A methionine sits among the exposed residues of a helix on our target, an NTP pyrophosphohydrolase MazG-like domain-containing protein from Lactobacillales. Facing it is a minibinder of 94 residues.

The target sequence: MDDVINKVTIWSMNRGLCFASPQAQFLKVAEEVGELAQGIAKDKPDQIVDSFGDVLVTLIVLNQQLRMQRVIDKGIGDCLQIAYQEIKDRKGKMVNGVFVKEEDLNDE

The starting binder: QSFPEMAAQVVKVIADVGRNSDDPGIRRELAKSAKIYKRASKRYLRKLNNPDSDDDDEQSIAIRGLSAASRRRQKKQAKKNIVDAARLERLYSQ

This is the structural model for those sequences.
């Protein structure tokens, strides 16, 4: 994983993509998420695989752009690790086929 | 943020990635990136030293608008970037 993230990062730097607008880059992320949703809705496995990759690539570039502008200082792998540390011991249960966090189970 | 400041951030990324990876493919790409930014930094420094030579491009126009203090800071940073990028290119070409 880290080697591929590094390769995408270098690829972005060599083409100057890391200096482009994060706002414009976010639109590219949203486009790729839309293509993923289309692949799922139409049951197109090749499109799903490609779209997962494209979402990750566009997110890596967006993360780099925000770091270059000093908005954040965490790389994409660090962001994922932080998110995992938050969820790894999260308690809850399944309610109607959906996982519901323990803190959200107080709807009496 | 000026080109020398952005290039310094790239040089730092090259160094950080290279310190944390022994993969020959990544090292090869890092050397290529270091060479690109070394050459771009040399070109920018020449424009800082000779602002009349490329009057029509965006960098040359921006350079003519710099204060003397900003010009000195950018020259210093560009020179440092060239030295650091050259070192990283050599290191990862081995």
């Amino acid at each position: 994983m880290d080697d591929v993230i590094n390769k995408v990062t270098i690829w972005s730097m060599n083409r100057g993509l890391c200096f482009a607008s994060p706002q414009a880059q976010f639109l590219k992320v949203a486009e790729e998420v839309g293509e993923l949703a289309q692949g799922i809705a139409k049951d197109k496995p090749d499109q799903i695989v490609d779209s997962f990759g494209d979402v990750l690539v566009t997110l890596i570039v967006l993360n780099q752009q925000l770091r270059m502008q000093r908005v954040i200082d965490k790389g994409i792998g660090d962001c994922l690790q932080i998110a995992y540390q938050e969820i790894k011991d999260r308690k809850g249960k399944m309610v109607n086929g959906v996982f519901v966090k323990e803190e959200d189970l107080n709807d009496e | 943020q000026s080109f020398p400041e952005m290039a310094a951030q790239v040089v730092k990324v090259i160094a950080d990635v290279g310190r944390n990876s022994d993969d020959p493919g990544i090292r090869r790409e890092l050397a290529k990136s270091a060479k690109i930014y070394k050459r771009a930094s040399k070109r920018y420094l020449r424009k800082l030293n000779n602002p009349d030579s490329d009057d029509d491009d965006e960098q040359s126009i921006a350079i003519r608008g710099l204060s003397a203090a900003s010009r000195r800071r950018q020259k210093k940073q560009a020179k440092k970037n060239i030295v650091d990028a050259a070192r990283l290119e050599r290191l990862y070409s081995q």

That methionine is the target's M13. All structures and outcomes here are computed rather than measured, with each effect judged by comparing predicted interfaces.

## V10R

Q: Binder V10, in helix 1, rests against target M13 and F19. What does V10R do?

A: It ranks worse than the start, and the prediction cannot place it reliably. A long, charged side chain probably fits poorly against these nonpolar residues.

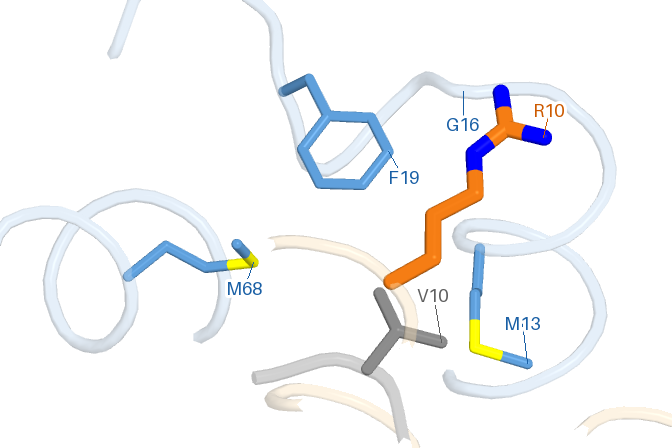
V10R beside target M13, G16, F19 and M68, with the old side chain gray, the new one orange and the target's residues blue. Throughout, dashed lines are the polar contacts of just the one model drawn; the text goes by what most predictions agree on, which may be fewer bonds.

## I36T

Q: In helix 2, binder I36 leans on target N14. How does the polar swap I36T fare?

A: The mutant scores below the start, with no dependable pose. Threonine may cover the asparagine less well than the larger isoleucine does.

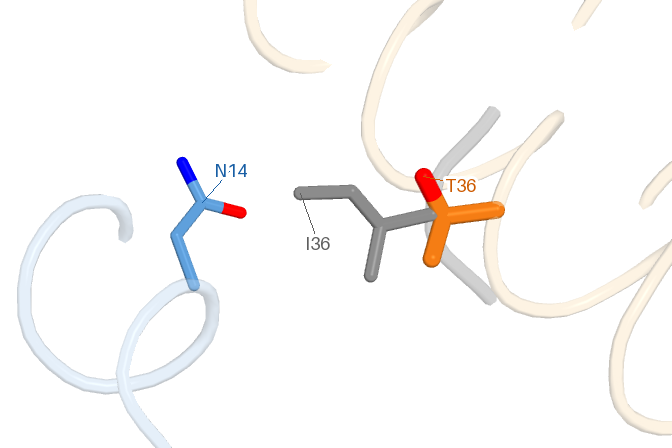
I36T next to target N14.

## E29L

Q: Binder E29, in helix 2, lies against target I10. What happens with E29L?

A: It comes out behind the start in the prediction, and its placement is uncertain. Although I10 is nonpolar, this position may need a charged tip that can face water.

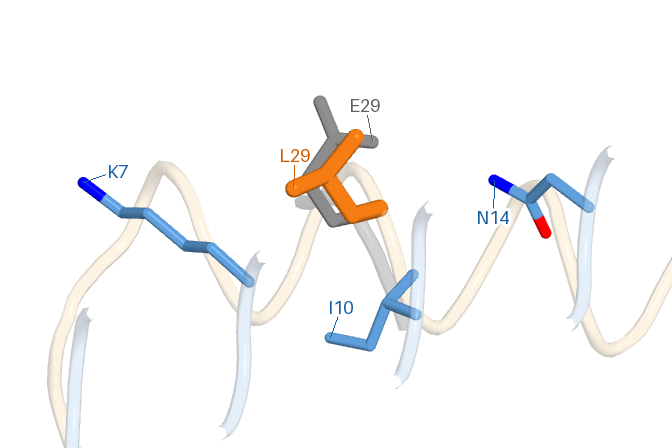
E29L with target K7, I10 and N14.

## Q9V

Q: Binder Q9, in helix 1, touches target M68 and hydrogen-bonds to its backbone. What about Q9V?

A: The swap is predicted to impair binding, and no clear pose emerges. Valine's shorter reach or lack of an amide could be responsible.

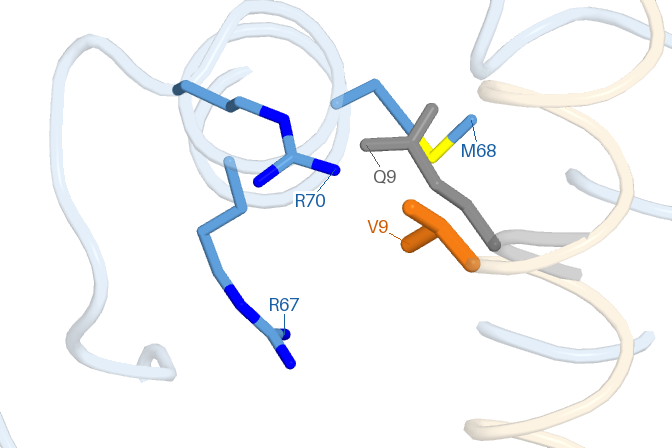
Q9V near target R67, M68 and R70.

## Y37L

Q: From helix 2, binder Y37 hydrogen-bonds to the backbone of target M13 and meets target F19. Where does Y37L rank?

A: It ranks worse than the start, without a settled pose. Leucine has neither the hydroxyl nor the aromatic ring, and either loss may matter.

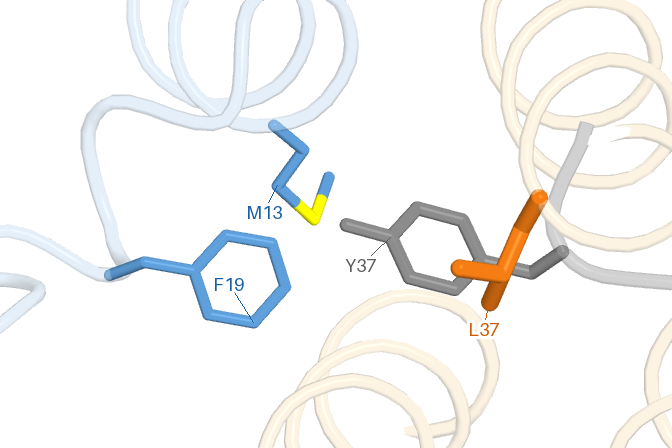
Y37L beside target M13 and F19.

## L30R

Q: Binder L30, in helix 2, sits against target I10. What follows from L30R?

A: This mutant scores below the start, which remains the best design so far. Its contacts are uncertain, but arginine plausibly brings charge into a hydrophobic contact.

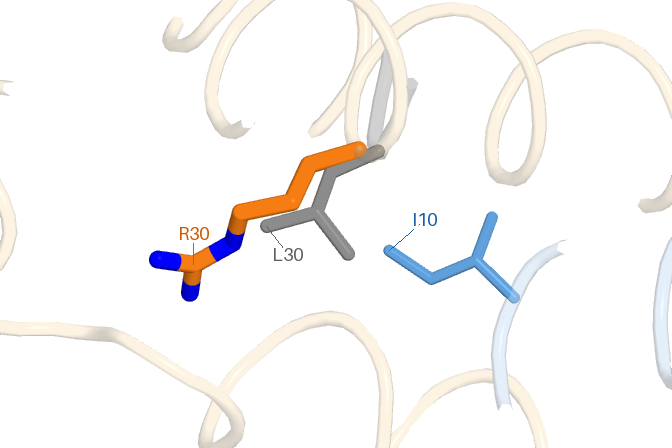
L30R laid onto the earlier design's pose, beside target I10.

## V13W

Q: Binder V13, in helix 1, contacts target M13. What does the much larger side chain of V13W do?

A: It ranks better than the start and gives us a new best design so far. The tryptophan keeps target M13 and reaches C18, Q64, R67 and M68. Binder M6 now meets target M68 too, while binder Q9 loses its hydrogen bond there. The broad ring probably covers surface that valine leaves open.

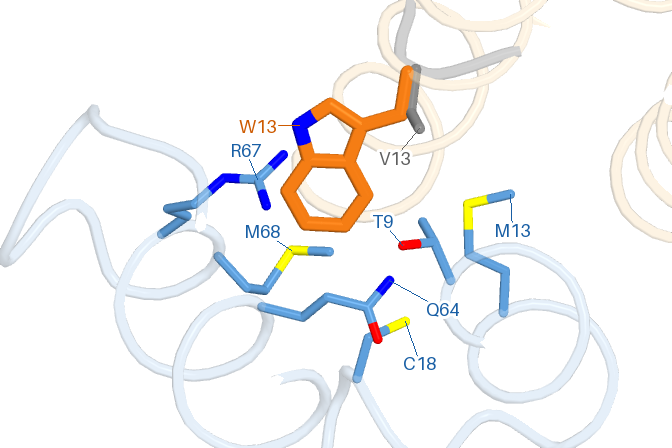
V13W among target T9, M13, C18, Q64, R67 and M68.

## I26H

Q: Binder I26, in helix 2, lies along target D3 and K7. With V13W in place, how does I26H fare?

A: It falls far behind in the prediction and has no reliable pose. Even charged residues have hydrocarbon portions, which isoleucine may fit more snugly than a polar ring does.

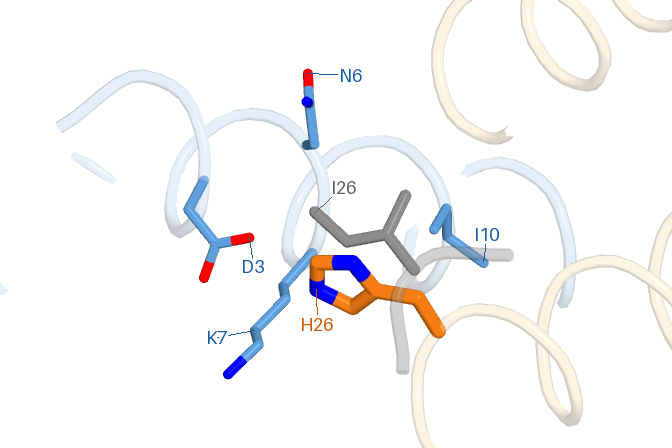
I26H with target D3, N6, K7 and I10.

## M6Q and S33A

Q: Binder M6 in helix 1 touches target F19 and M68, and binder S33 in helix 2 hydrogen-bonds to target N14. What do M6Q and S33A do together?

A: They score far below the best design so far, leaving the pose unresolved. One swap makes a nonpolar contact polar and the other removes a hydroxyl, but this mutant cannot separate their effects.

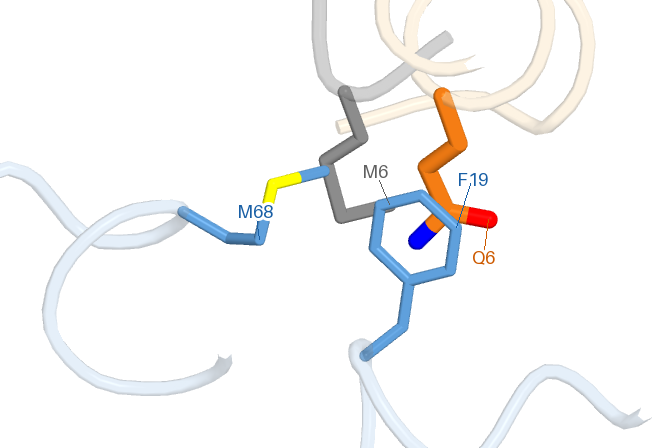
M6Q beside target F19 and M68.

## A68P

Q: Binder A68, in helix 4, has no lasting contact with the target. What is the effect of A68P?

A: The mutant ranks about level and is not kept. Proline makes no lasting contact either. It often disrupts helices, but any disturbance here presumably spares the interface.

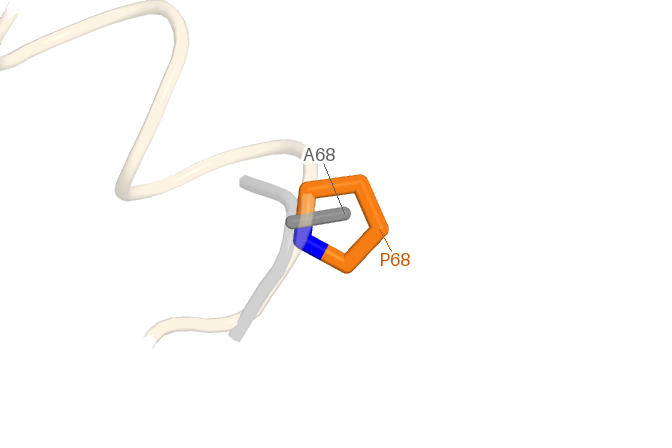
A68P, with no target residue close enough to draw.

## V10M

Q: Binder V10 still rests on target M13 and F19. How does the nonpolar swap V10M fare?

A: It ranks far worse than the best design so far and cannot be placed with confidence. Methionine is uncharged, so size or shape is the likelier problem it shares with arginine.

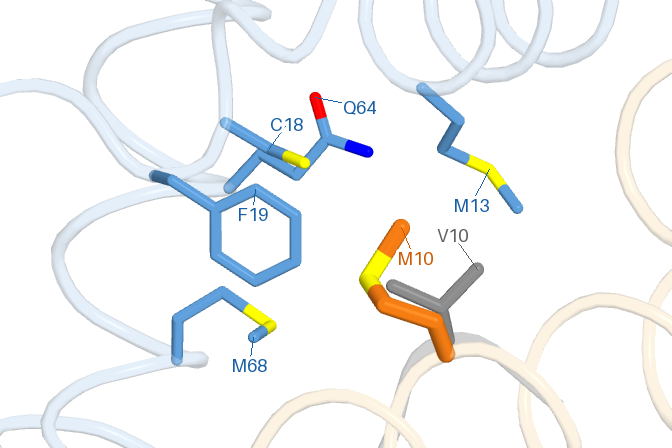
V10M among target M13, C18, F19, Q64 and M68.

## V17I

Q: Binder V17, in helix 1, touches target N6. V17I adds a single carbon; what does that change?

A: The swap is predicted to improve binding greatly, and it joins V13W in the best design so far. Isoleucine keeps target N6 and extends to target I10, probably filling a small hydrophobic gap.

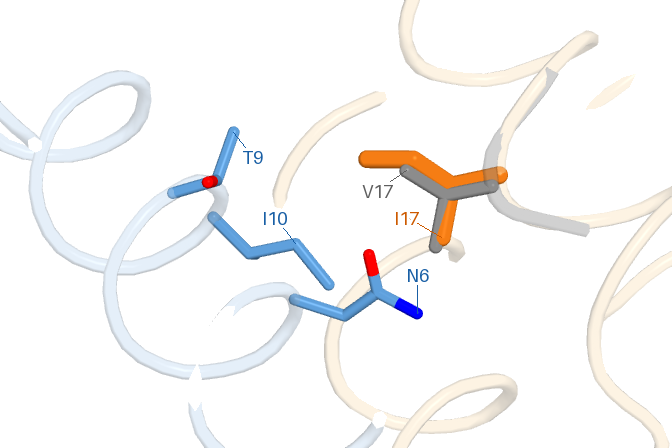
V17I near target N6, T9 and I10.

## E29D

Q: Binder E29 lies against target I10. What happens when E29D shortens it?

A: The mutant scores about the same, so glutamate stays. Aspartate still touches target I10. Set beside E29L, this suggests that charge or polarity matters more here than length.

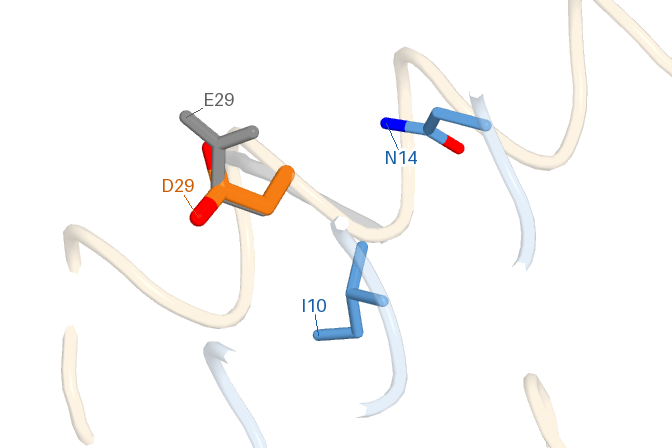
E29D with target I10 and N14.

## V10Y

Q: Binder V10 contacts target M13 and the aromatic F19. What does the ring of V10Y bring?

A: The mutant comes out far behind in the prediction, with no trustworthy pose. As with arginine and methionine, the likely cause is too little room.

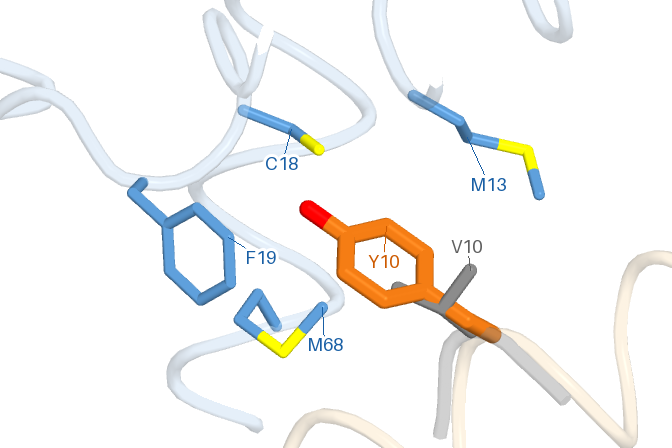
V10Y beside target M13, C18, F19 and M68.

## F3W and G25E

Q: Neither binder F3 in helix 1 nor binder G25 in helix 2 consistently touches the target. How do F3W and G25E fare together?

A: They score above the best design so far, and both are carried forward. Binder W3 only grazes target F19, while binder E25 lies against target K7 and forms a salt bridge with it. In the binder's loop, D23 also pairs with target K7, and S21 hydrogen-bonds to target D3. These polar links may explain the gain, though neither swap is tested alone.

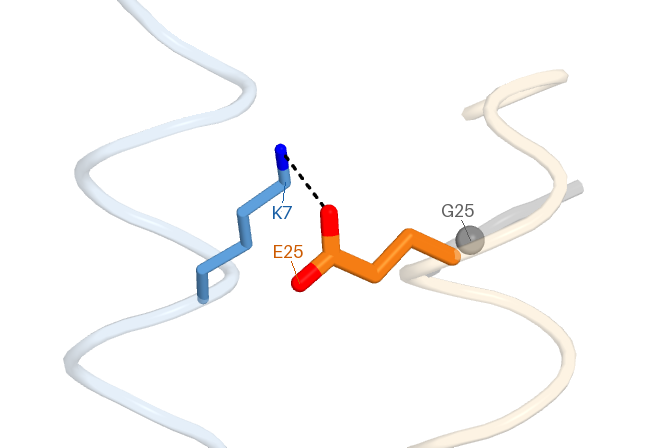
G25E next to target K7.

## E29D and S33A

Q: Binder E29 touches target I10, and binder S33 hydrogen-bonds to target N14. What comes of combining E29D with S33A?

A: The pair ranks worse than the best design so far. Aspartate keeps its contact, but alanine merely brushes target I10 and N14. Since E29D alone is about neutral in an earlier design, the lost serine hydrogen bond is the likelier cause.

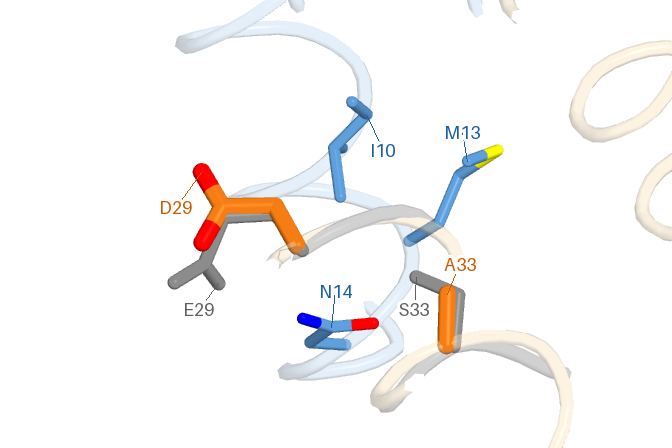
E29D and S33A with target I10, M13 and N14.

## Q1W and S21R

Q: In the binder's loops, Q1 hydrogen-bonds to target R70 and the backbone of target M68, and S21 to target D3. What do Q1W and S21R do?

A: Together they are predicted to impair binding. Tryptophan rests on target R70 without those hydrogen bonds. Arginine forms salt bridges with target D2 and D3, but binder D23 loses its bridge to target K7. The new contacts apparently fail to repay the lost ones, and either swap could be responsible.

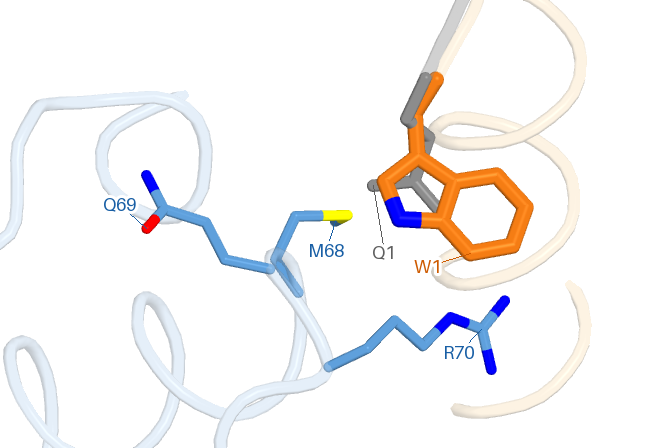
Q1W near target M68, Q69 and R70.

## V10W and D23Y

Q: Binder V10 meets target M13 and F19, while binder D23 pairs with target K7 and lies near the like-charged target D3. Where does a mutant with V10W and D23Y rank?

A: It ranks far worse than the best design so far. Tryptophan keeps valine's partners, tyrosine leans on target D3, and binder I26 reaches target I10. However, the salt bridge from binder position 23 and the hydrogen bond from binder S21 are gone. Crowding and the lost polar links may both contribute.

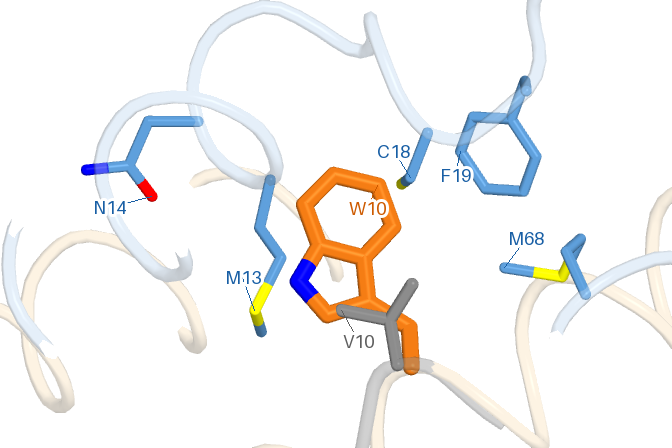
V10W among target M13, N14, C18, F19 and M68.

## E29L and S33V

Q: Binder E29 contacts target I10, and binder S33 hydrogen-bonds to target N14. What if E29L and S33V make both nonpolar?

A: The mutant scores far below the best design so far. Leucine still meets target I10, and valine touches target I10, M13 and N14 but lacks serine's hydroxyl. Binder I36 loses target N14, and binder Q1 its hydrogen bond to target R70. Added hydrophobic contact seems a poor substitute for polar groups here, though each swap's share is unknown.

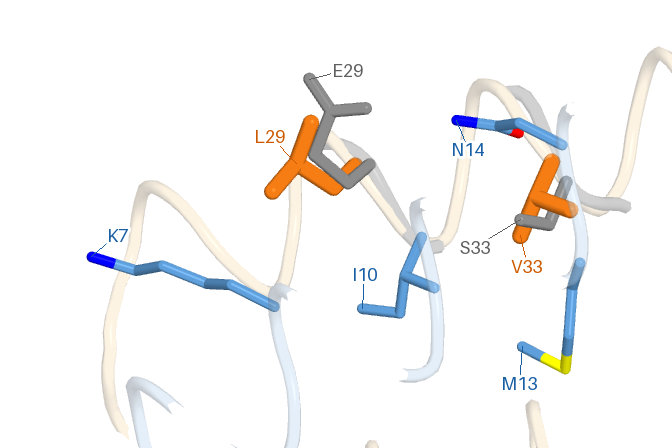
S33V and E29L with target K7, I10, M13 and N14.

## What this target wants

The best design overall carries F3W, V13W, V17I and G25E, and ranks far better than the start, with a confidently predicted interface.

Its sequence: QSWPEMAAQVVKWIADIGRNSDDPEIRRELAKSAKIYKRASKRYLRKLNNPDSDDDDEQSIAIRGLSAASRRRQKKQAKKNIVDAARLERLYSQ

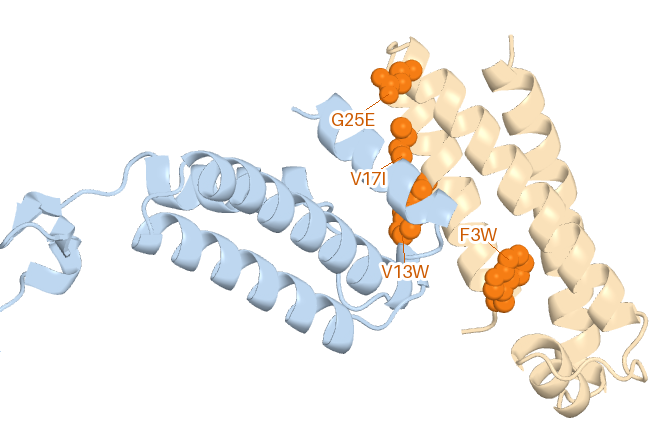
The whole final complex, with the target pale blue, the binder pale orange and side chains that differ from the start as orange spheres.

On binder helix 1, the predictions favor nonpolar side chains sized to their places: tryptophan at 13 spanning target M13, Q64, R67 and M68, isoleucine at 17 reaching target I10, and a small valine at 10 against target M13 and F19. Binder M6 and Q9 lie against target M68.

On binder helix 2, they favor hydrophobic I26, L30 and I36, tyrosine at 37, an acidic residue at 29, and probably serine at 33 to hydrogen-bond with target N14. At the edges, the favored design pairs binder D23 and E25 with target K7 and keeps hydrogen bonds from binder Q1 and S21.

The predictions argue against enlarging binder V10, putting polar or charged groups in place of helix 2's hydrophobic contacts, and trading hydrogen bonds for nonpolar side chains at binder positions 9, 33 and 37.